# Nanobody design against an IS200/IS605 family transposase

The target was a bacterial IS200/IS605 family transposase, possibly just one domain of it.

Target sequence: MAGHVYHELFVHLVWHTKQSEPMLAGELEPQVHDYLRRRCQMAKGLYIHAIDGTPTHVHLALNYEPWWAVSEIVKDLKGACSHDINAIAGQKVLEWQRGFGAVSFGKGNLGVVRKYIVSQKQHHAKGMLHERLERIAFDEENDGKELGQRTADTDAAGDSV

Starting nanobody, numbered sequentially along the chain: QVQLQESGGGLVQPGGSLRLSCTASESLSSFIVVGWYRQISGKERELVARILSFSGRADYSDSVKGRFTITRDNTKNTVYLQMNSLKRGDTAVYYCNAKGFPGVKAQQIWGQGTQVTVSS

Predicted starting complex, target first:
């Protein structure tokens, strides 16, 4: 399996469509979920356990090899998904909101986290939300902003990821 | 492996109509866009019409807008091209095409083509 290191690095990830618009509607939602699942399955060092969501956001549970940064996992999944879907559609049909939520959990809690994820639409419909797993840092862009990249080169009109 | 089968081509007079059908051997739900291309003799294959699977939005080339209509029947795994007010310049081999990610890589599937001839 993995190299010579024992690890239990489990994370729940959540991110939204741009402005939380319901872009993941109809057949696009399962197509996006299948894309993300398969990308994790083909990626070295990612092991997906659940994905589901609503038309406005997705939740994933995965474990990963220690050489991944969580932010790079999210960047790869979000960027590849929106790029490839839009390219095939020939127009922008999917755009993600900048930012994500990430919560680590112990292996013993995998079952609970998986059940929460696969019941996502039911939980949101009934207001039975896990506050910690739904949390997204909308202001996390401060880390990106403080790198000066947007101030230094530019205005962001289309080259951002 | 999904296969696409076109039907409905033939000979028609100018001003006439034809309806092309493209039936998939399996579900088209894993494909994001399905459409019709044509190859006019001596030219490159060009887009005619396409439909997004998840919204039903259709796009048309300028040369066929207002005359052709693409529709999808999800229960039959079939996409149709209704061609009205046909012109001699519409004479071509028409191909069905589906694009999506049935695996990780983008995949594009072509049908074998059906001949449409507009002639008096």
């Amino acid at each position: 399996m993995a190299g010579h290191v024992y690890h239990e690095l489990f994370v729940h990830l959540v991110w939204h469509t741009k402005q939380s618009e319901p872009m993941l509607a109809g057949e696009l939602e399962p197509q996006v979920h299948d894309y993300l699942r398969r990308r994790c399955q083909m990626a070295k060092g990612l092991y997906i356990h659940a994905i589901d969501g609503t038309p406005t956001h997705v939740h994933l549970a995965l474990n990963y090899e220690p050489w991944w940064a969580v932010s790079e996992i999210v960047k790869d999944l979000k960027g590849a998904c929106s790029h490839d879907i839009n390219a095939i559609a020939g127009q922008k049909v999917l755009e993600w909101q900048r930012g994500f939520g990430a919560v680590s959990f112990g292996k013993g809690n995998l079952g609970v986290v998986r059940k929460y994820i696969v019941s996502q639409k039911q939980h949101h419909a009934k207001g039975m939300l896990h506050e910690r797993l739904e949390r997204i840092a909308f202001d996390e862009e401060n880390d990106g902003k403080e790198l000066g990249q947007r101030t230094a080169d530019t205005d962001a009109a289309g080259d951002s990821v | 492996q999904v296969q696409l089968q076109e039907s409905g081509g033939g000979l028609v007079q100018p001003g006439g109509s034809l309806r092309l059908s493209c039936t998939a051997s399996e579900s088209l739900s894993s494909f994001i866009v399905v459409g019709w291309y044509r190859q006019i003799s001596g030219k490159e294959r060009e887009l005619v019409a396409r439909i997004l699977s998840f919204s039903g939005r259709a796009d048309y080339s300028d040369s066929v807008k207002g005359r052709f209509t693409i529709t999808r029947d999800n229960t039959k795994n079939t996409v149709y091209l209704q061609m009205n007010s046909l012109k001699r310049g519409d004479t071509a081999v028409y191909y069905c095409n589906a694009k999506g990610f049935p695996g990780v890589k983008a995949q594009q599937i072509w049908g074998q083509g059906t001949q449409v001839t507009v002639s008096s």

All structures and binding effects described here were computed, and none was measured.

## The target's Gln91 and the face around Tyr35

The first round put lysine in place of the binder's Arg57 and leucine in place of Phe101. Arg57, in CDR2, had hydrogen-bonded to and rested against the target's Gln91. Phe101, in CDR3, had packed against the target's Tyr35, Asp84, Ile85 and Ile88, with a backbone hydrogen bond to Arg38. Per the predictions, the pair boosted binding, and it became the baseline.

Lys57 kept the bond to Gln91. Leu101 held on to Tyr35, Asp84 and Ile85 and reached Gln31, but gave up Ile88 and Arg38. Elsewhere, the binder's Arg50 and Ser53 lost hydrogen bonds, and Phe54 left the target's Glu27. Leucine may have fitted this largely hydrophobic face more easily than a rigid ring, but the contacts did not explain the gain, and neither mutation could be credited alone.

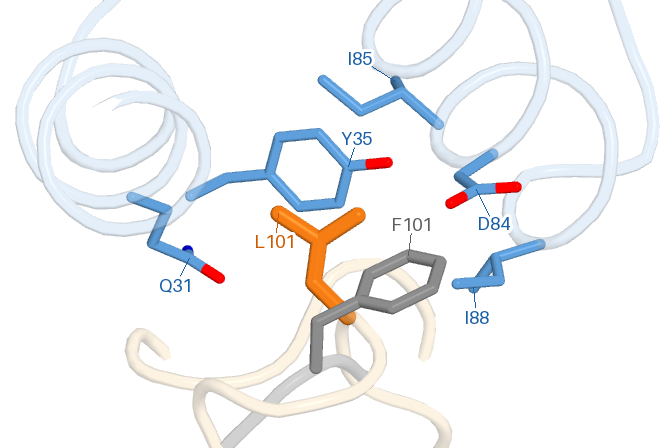
Leucine in place of Phe101 beside the target's Gln31, Tyr35, Asp84, Ile85 and Ile88, with the old side chain gray, the new one orange and target residues blue. Dashes in these pictures mark polar contacts in a single prediction; the text counts only contacts that most of the models share.

Next came valine in place of the binder's Gly100, a CDR3 residue that only grazed the target's Ile88. The predicted call was sharply reduced binding, so glycine stayed. The variant could not be placed on the target with confidence. Glycine allows backbone angles that a branched residue resists, so the loop may have needed it to present Leu101.

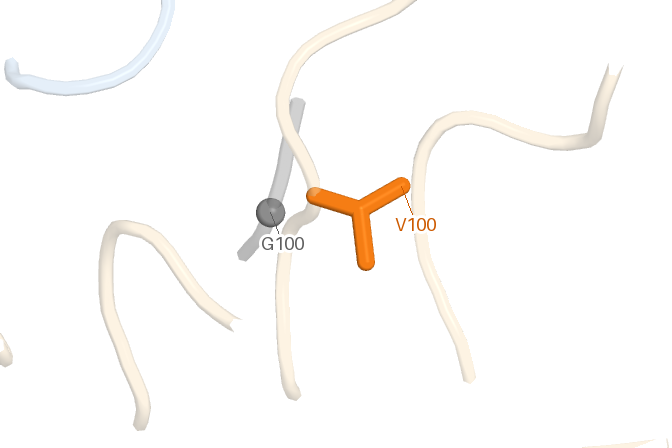
Valine in place of Gly100, with no target residue close enough to be drawn.

## Around the target's Glu27, Gln31 and Ala89

The following round tried leucine in place of Ser53, a CDR2 residue with no steady target contact in the baseline. Next to that baseline, the variant was predicted to bind better, and it was carried forward. Leu53 only brushed the target's Glu27, but the binder's Phe54 regained its packing on that residue while Ser29 lost its own. The benefit may have been indirect, with leucine settling the loop that carried Phe54.

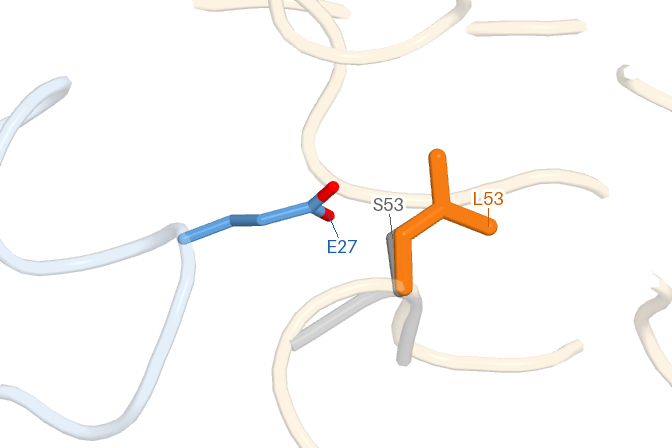
Leucine in place of Ser53, shown with the target's Glu27.

Two CDR1 mutations followed: glutamate in place of Ser30 and isoleucine in place of Val33. Ser30 had made only glancing contact with the target's Gln31, and Val33 had packed against Ile88. In the modelling, the pair appeared to strengthen binding, and both joined the baseline.

Glu30 remained at the fringe of Gln31, while Ile33 packed against Ala89 instead of Ile88. The binder's Arg50 lost a hydrogen bond to the backbone of the target's Gly90. Isoleucine's extra carbon plausibly helped it reach the small alanine, though this round could not separate the two mutations.

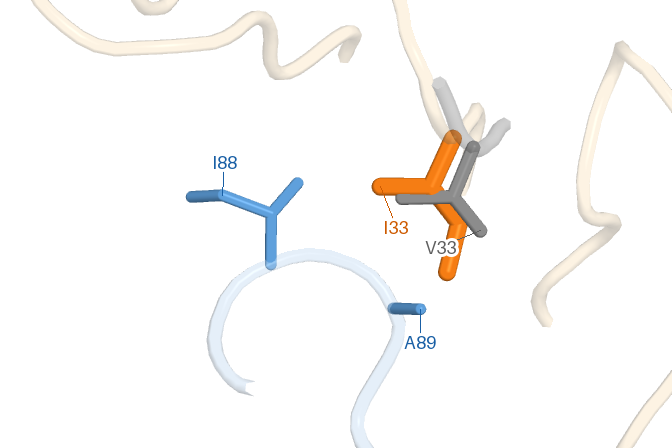
Isoleucine in place of Val33, shown with the target's Ile88 and Ala89.

Valine in place of the binder's Phe31 was then combined with proline in place of Leu101. Phe31, in CDR1, had hydrogen-bonded through its backbone to the target's Gln31, and Leu101 had lain against Gln31, Tyr35, Asp84 and Ile85. The prediction was a large drop in binding, and neither mutation was kept.

Val31 preserved the backbone bond, but Pro101 touched only Tyr35. The binder's Ile32, Ile33 and Leu52 gained contacts with the target's Gln31, Ile88 and Gln91, respectively, without making up the difference. Proline probably covered too little of the surface and constrained CDR3, although losing the Phe31 ring may also have unsettled CDR1.

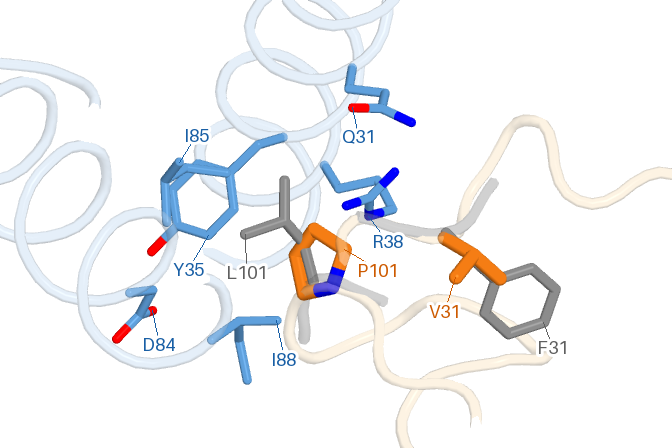
Proline in place of Leu101 and valine in place of Phe31, with the target's Gln31, Tyr35, Arg38, Asp84, Ile85 and Ile88.

Serine in place of the binder's Glu30 came next, reversing an earlier mutation at a residue that just skimmed the target's Gln31. Compared with the baseline, this variant was expected to bind worse, so glutamate stayed. Ser30 made the same marginal contact. The reversal showed that glutamate contributed to the prediction in its own right, perhaps through charge or loop shape, since the contacts offered no explanation.

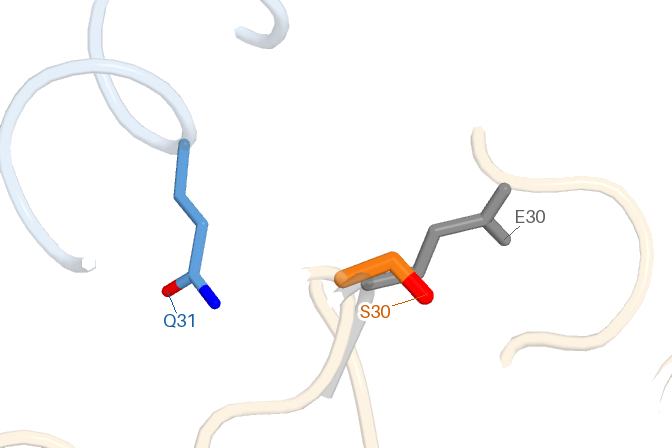
Serine in place of Glu30, shown with the target's Gln31.

## The target's Leu28 patch and its surroundings

The next mutation was tyrosine in place of Phe54, whose ring in CDR2 packed against the target's Glu27, Leu28 and Val93. By the computation, it appeared to compromise binding, and it was set aside. Tyr54 retained only Leu28. The added hydroxyl may have found neither room nor a partner on this mostly nonpolar patch, displacing the ring.

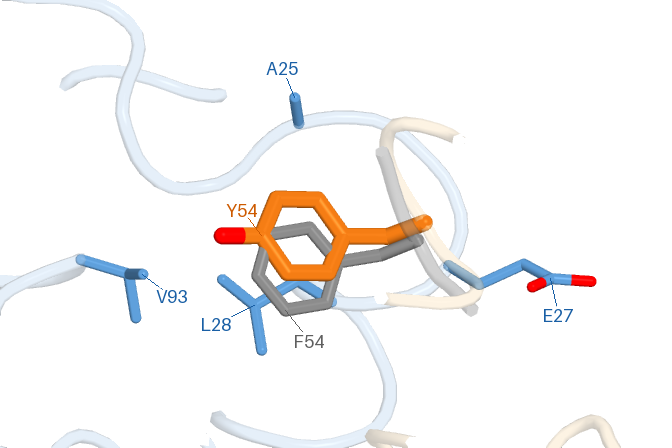
Tyrosine in place of Phe54, with the target's Ala25, Glu27, Leu28 and Val93.

Another round paired lysine in place of the binder's Ser29 with alanine in place of Phe54. Ser29, in CDR1, had made a backbone hydrogen bond to the target's Gln31, and Phe54 had covered Glu27, Leu28 and Val93. The predicted call was much weaker binding, and the baseline stood.

Lys29 kept the backbone bond, Ala54 reached only Leu28, and the binder's Pro102 lost its backbone bond to the target's Arg38. Alanine was probably too small for the patch, which agreed with the tyrosine result in favoring phenylalanine. Lysine's share of the loss was unknown.

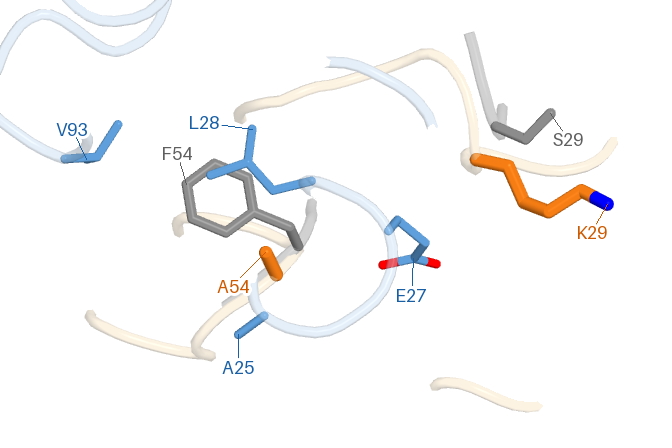
Alanine in place of Phe54 and lysine in place of Ser29, with the target's Ala25, Glu27, Leu28 and Val93.

Leucine in place of the binder's Ser29 was then tried with valine in place of Gly100. The serine had supplied its backbone bond to the target's Gln31, while the glycine had lightly touched Ile88. Against the baseline, this variant was predicted to bind far worse, and it was dropped. No reliable complex emerged. Val100 had already produced that result alone, so the round said little about Leu29.

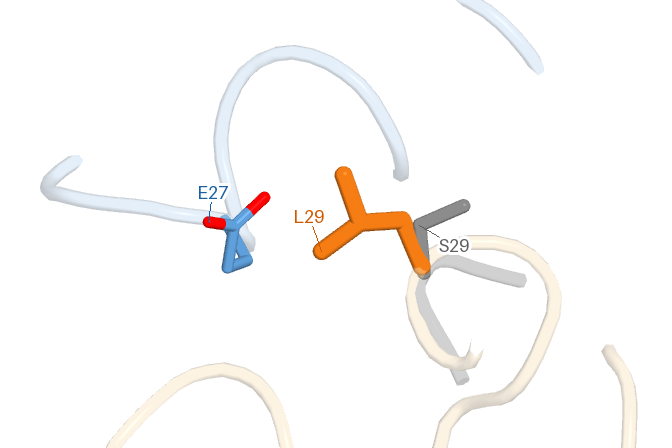
Leucine in place of Ser29, shown with the target's Glu27.

## Along the target's Ile88 and Ala89

Tyrosine in place of Leu52 changed a CDR2 residue that rested on the target's Ala89. Per the modelling, it severely compromised binding, and leucine was retained. The variant's position on the target was uncertain, leaving no new contacts to read. A long, rigid ring may have crowded the place where the target's helix gave way to a loop.

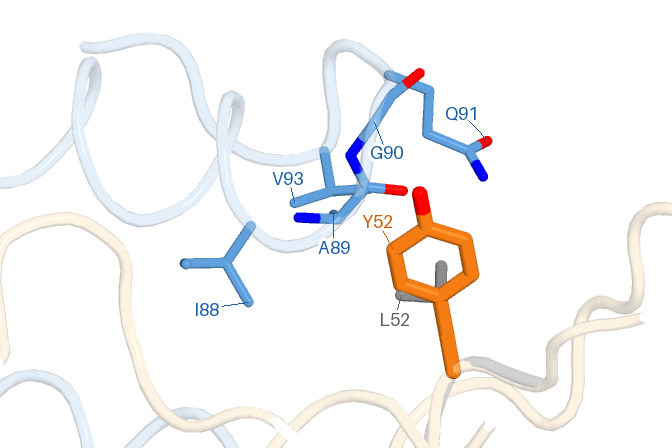
Tyrosine in place of Leu52, with the variant laid onto the earlier design's pose beside the target's Ile88, Ala89, Gly90, Gln91 and Val93.

Phenylalanine in place of Ile33 altered the CDR1 residue that also packed against the target's Ala89. The computed verdict was a steep reduction in binding, so isoleucine stayed. Again there was no trustworthy binding arrangement. Valine and isoleucine had both been accommodated here, suggesting room for a compact branched side chain but not for an aromatic ring.

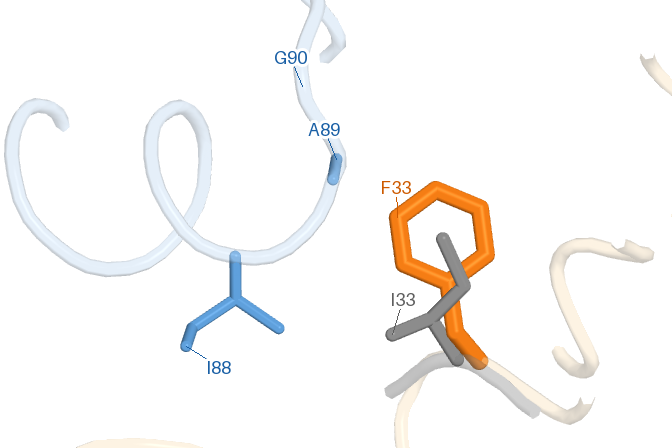
Phenylalanine in place of Ile33, with the target's Ile88, Ala89 and Gly90.

The neighboring position received glutamine in place of Ile32, which had packed against the target's Ile88. Next to the baseline, the variant was modelled as binding much worse, and it was not kept. The nanobody adopted a different pose, with Gln32 against the target's Gln31. A polar amide was probably a poor partner for Ile88, and losing that hydrophobic contact may have let the binder shift.

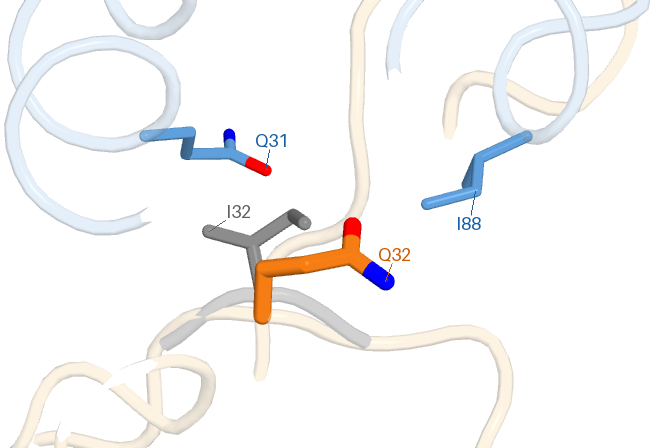
Glutamine in place of Ile32, with the old binder laid onto the new pose beside the target's Gln31 and Ile88.

A further round combined phenylalanine in place of the binder's Leu53 with glycine in place of Lys99 in CDR3. Both old residues had been peripheral, Leu53 brushing the target's Glu27 and Lys99 brushing Ile88. In the predictions, the pair appeared to weaken binding greatly, and both were discarded. The complex could not be modelled confidently. The ring might have crowded CDR2, or glycine might have loosened CDR3, but the two effects could not be told apart.

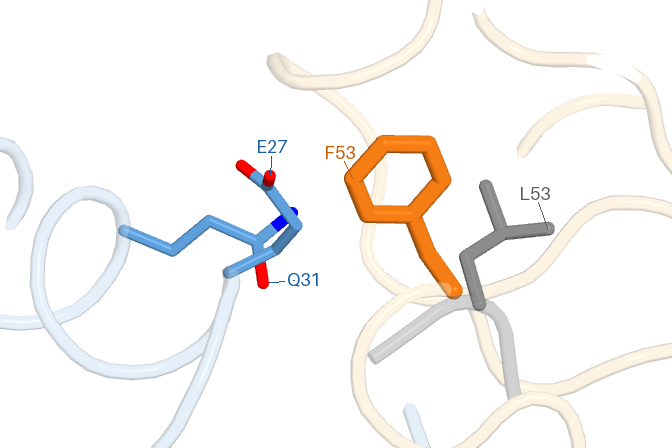
Phenylalanine in place of Leu53, with the target's Glu27 and Gln31.

## The target's Glu27, Arg38 and Gln91

Histidine was then put in place of both Ser29 and Leu53 in the binder. Ser29 had bonded through its backbone to the target's Gln31, and Leu53 had sat at the edge of Glu27. The predicted call was greatly reduced binding, leaving the baseline unchanged.

His29 kept the backbone bond and packed against Glu27, while His53 hydrogen-bonded to Glu27. However, the binder's framework residue Arg72 lost its salt bridge to that glutamate, and Pro102 lost contact with the target's Asp84. One or both histidines may have displaced Arg72, trading a charge pair for less valuable contacts.

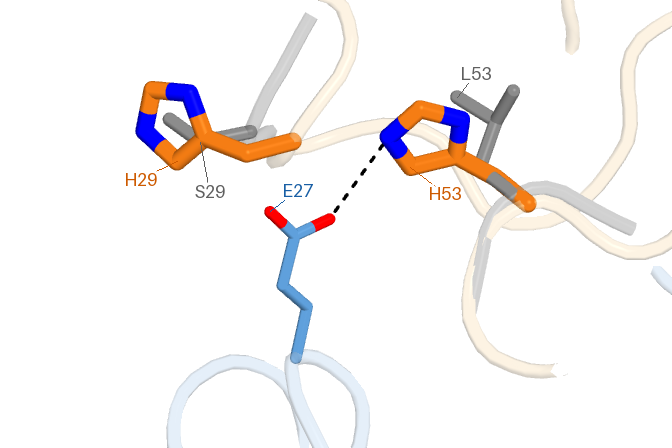
Histidine in place of both Ser29 and Leu53, shown with the target's Glu27.

In CDR3, aspartate was tried in place of Pro102, which packed against the target's Asp84 and made a backbone hydrogen bond to Arg38. Compared with the baseline, the variant was predicted to bind far better, and it became the new baseline.

Asp102 itself made no lasting target contact. The binder's Ile32 gained the target's Ile85, Arg50 recovered its bond to the Gly90 backbone, and Leu52 moved from Ala89 to Gln91, while Leu101 left Asp84. Removing proline's constraint may have let the loops seat better. Long-range attraction to the target's Arg38 and Arg39 was also possible, but no salt bridge appeared.

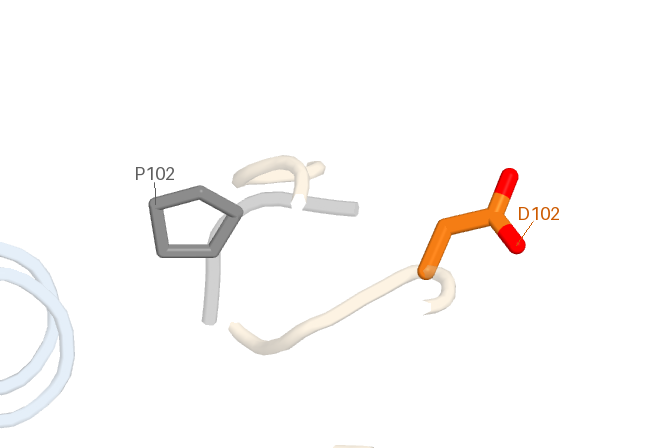
Aspartate in place of Pro102, with the old binder laid onto the new pose and no target residue close enough to be drawn.

Serine in place of the binder's Leu52 changed a residue that now packed against the target's Gln91 and Val93. By the computation, it appeared to compromise binding heavily, and leucine stayed. The variant had no dependable pose. Serine was probably too small and polar to cover this surface. Together with the tyrosine result, this suggested a need for a medium-sized aliphatic side chain.

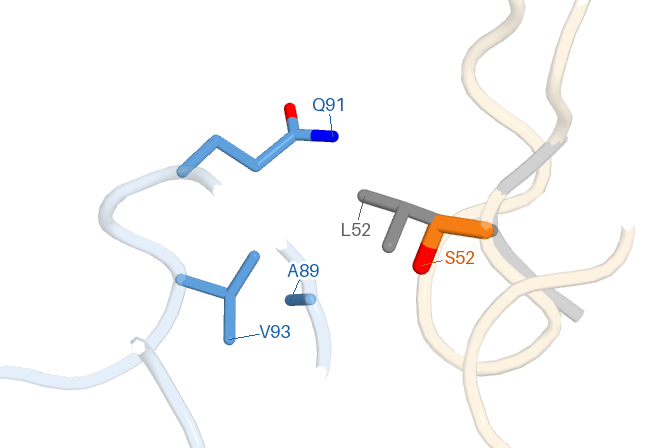
Serine in place of Leu52, with the variant laid onto the earlier design's pose beside the target's Ala89, Gln91 and Val93.

## What this target wants from a binder

The best design was the baseline carrying Glu30, Ile33, Leu53, Lys57, Leu101 and Asp102. It was predicted to bind far better than the starting nanobody, with a confidently modelled interface.

Final sequence: QVQLQESGGGLVQPGGSLRLSCTASESLSEFIIVGWYRQISGKERELVARILLFSGKADYSDSVKGRFTITRDNTKNTVYLQMNSLKRGDTAVYYCNAKGLDGVKAQQIWGQGTQVTVSS

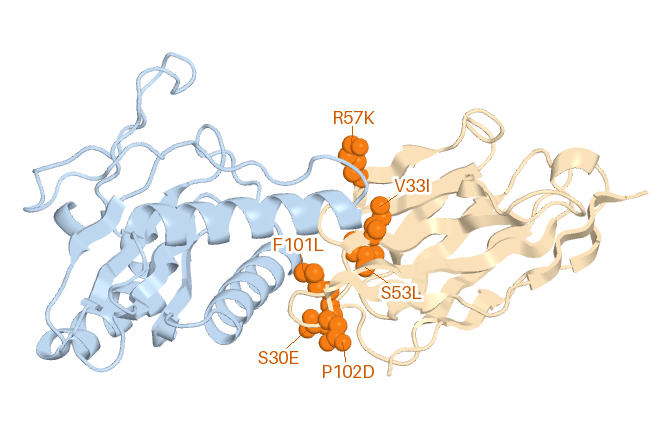
The whole final complex, with the target pale blue, the binder pale orange and the side chains that differ from the start as orange spheres.

The predictions favored closely fitted hydrophobic side chains at the core. The binder's Ile32, Ile33 and Leu101 together covered the target's Tyr35, Ile85, Ile88 and Ala89. Leu52 met the target's Gln91 and Val93, and Phe54 spanned Ala25, Glu27, Leu28 and Val93. The binder's Val104 lay against the target's Tyr35, Arg38, Arg39 and Met42, and Ala106 against Ile88, though neither was varied.

Polar contacts accompanied that core. The binder's Arg72 paired with the target's Glu27, Lys57 bonded to Gln91, Arg50 bonded to the Gly90 backbone, and the backbones of Ser29 and Phe31 bonded to Gln31. The predictions also favored Glu30, Leu53, Gly100 and Asp102 in the binder despite little direct contact, possibly for their effects on loop shape or charge.

They argued against the aromatic rings tried at binder positions 33 and 52, the polar residues tried at 32 and 52, tyrosine at 54, valine at 100 and proline at 102. Paired mutations gave weaker grounds to avoid alanine at 54, proline at 101 and substitutions that displace Arg72 from the target's Glu27.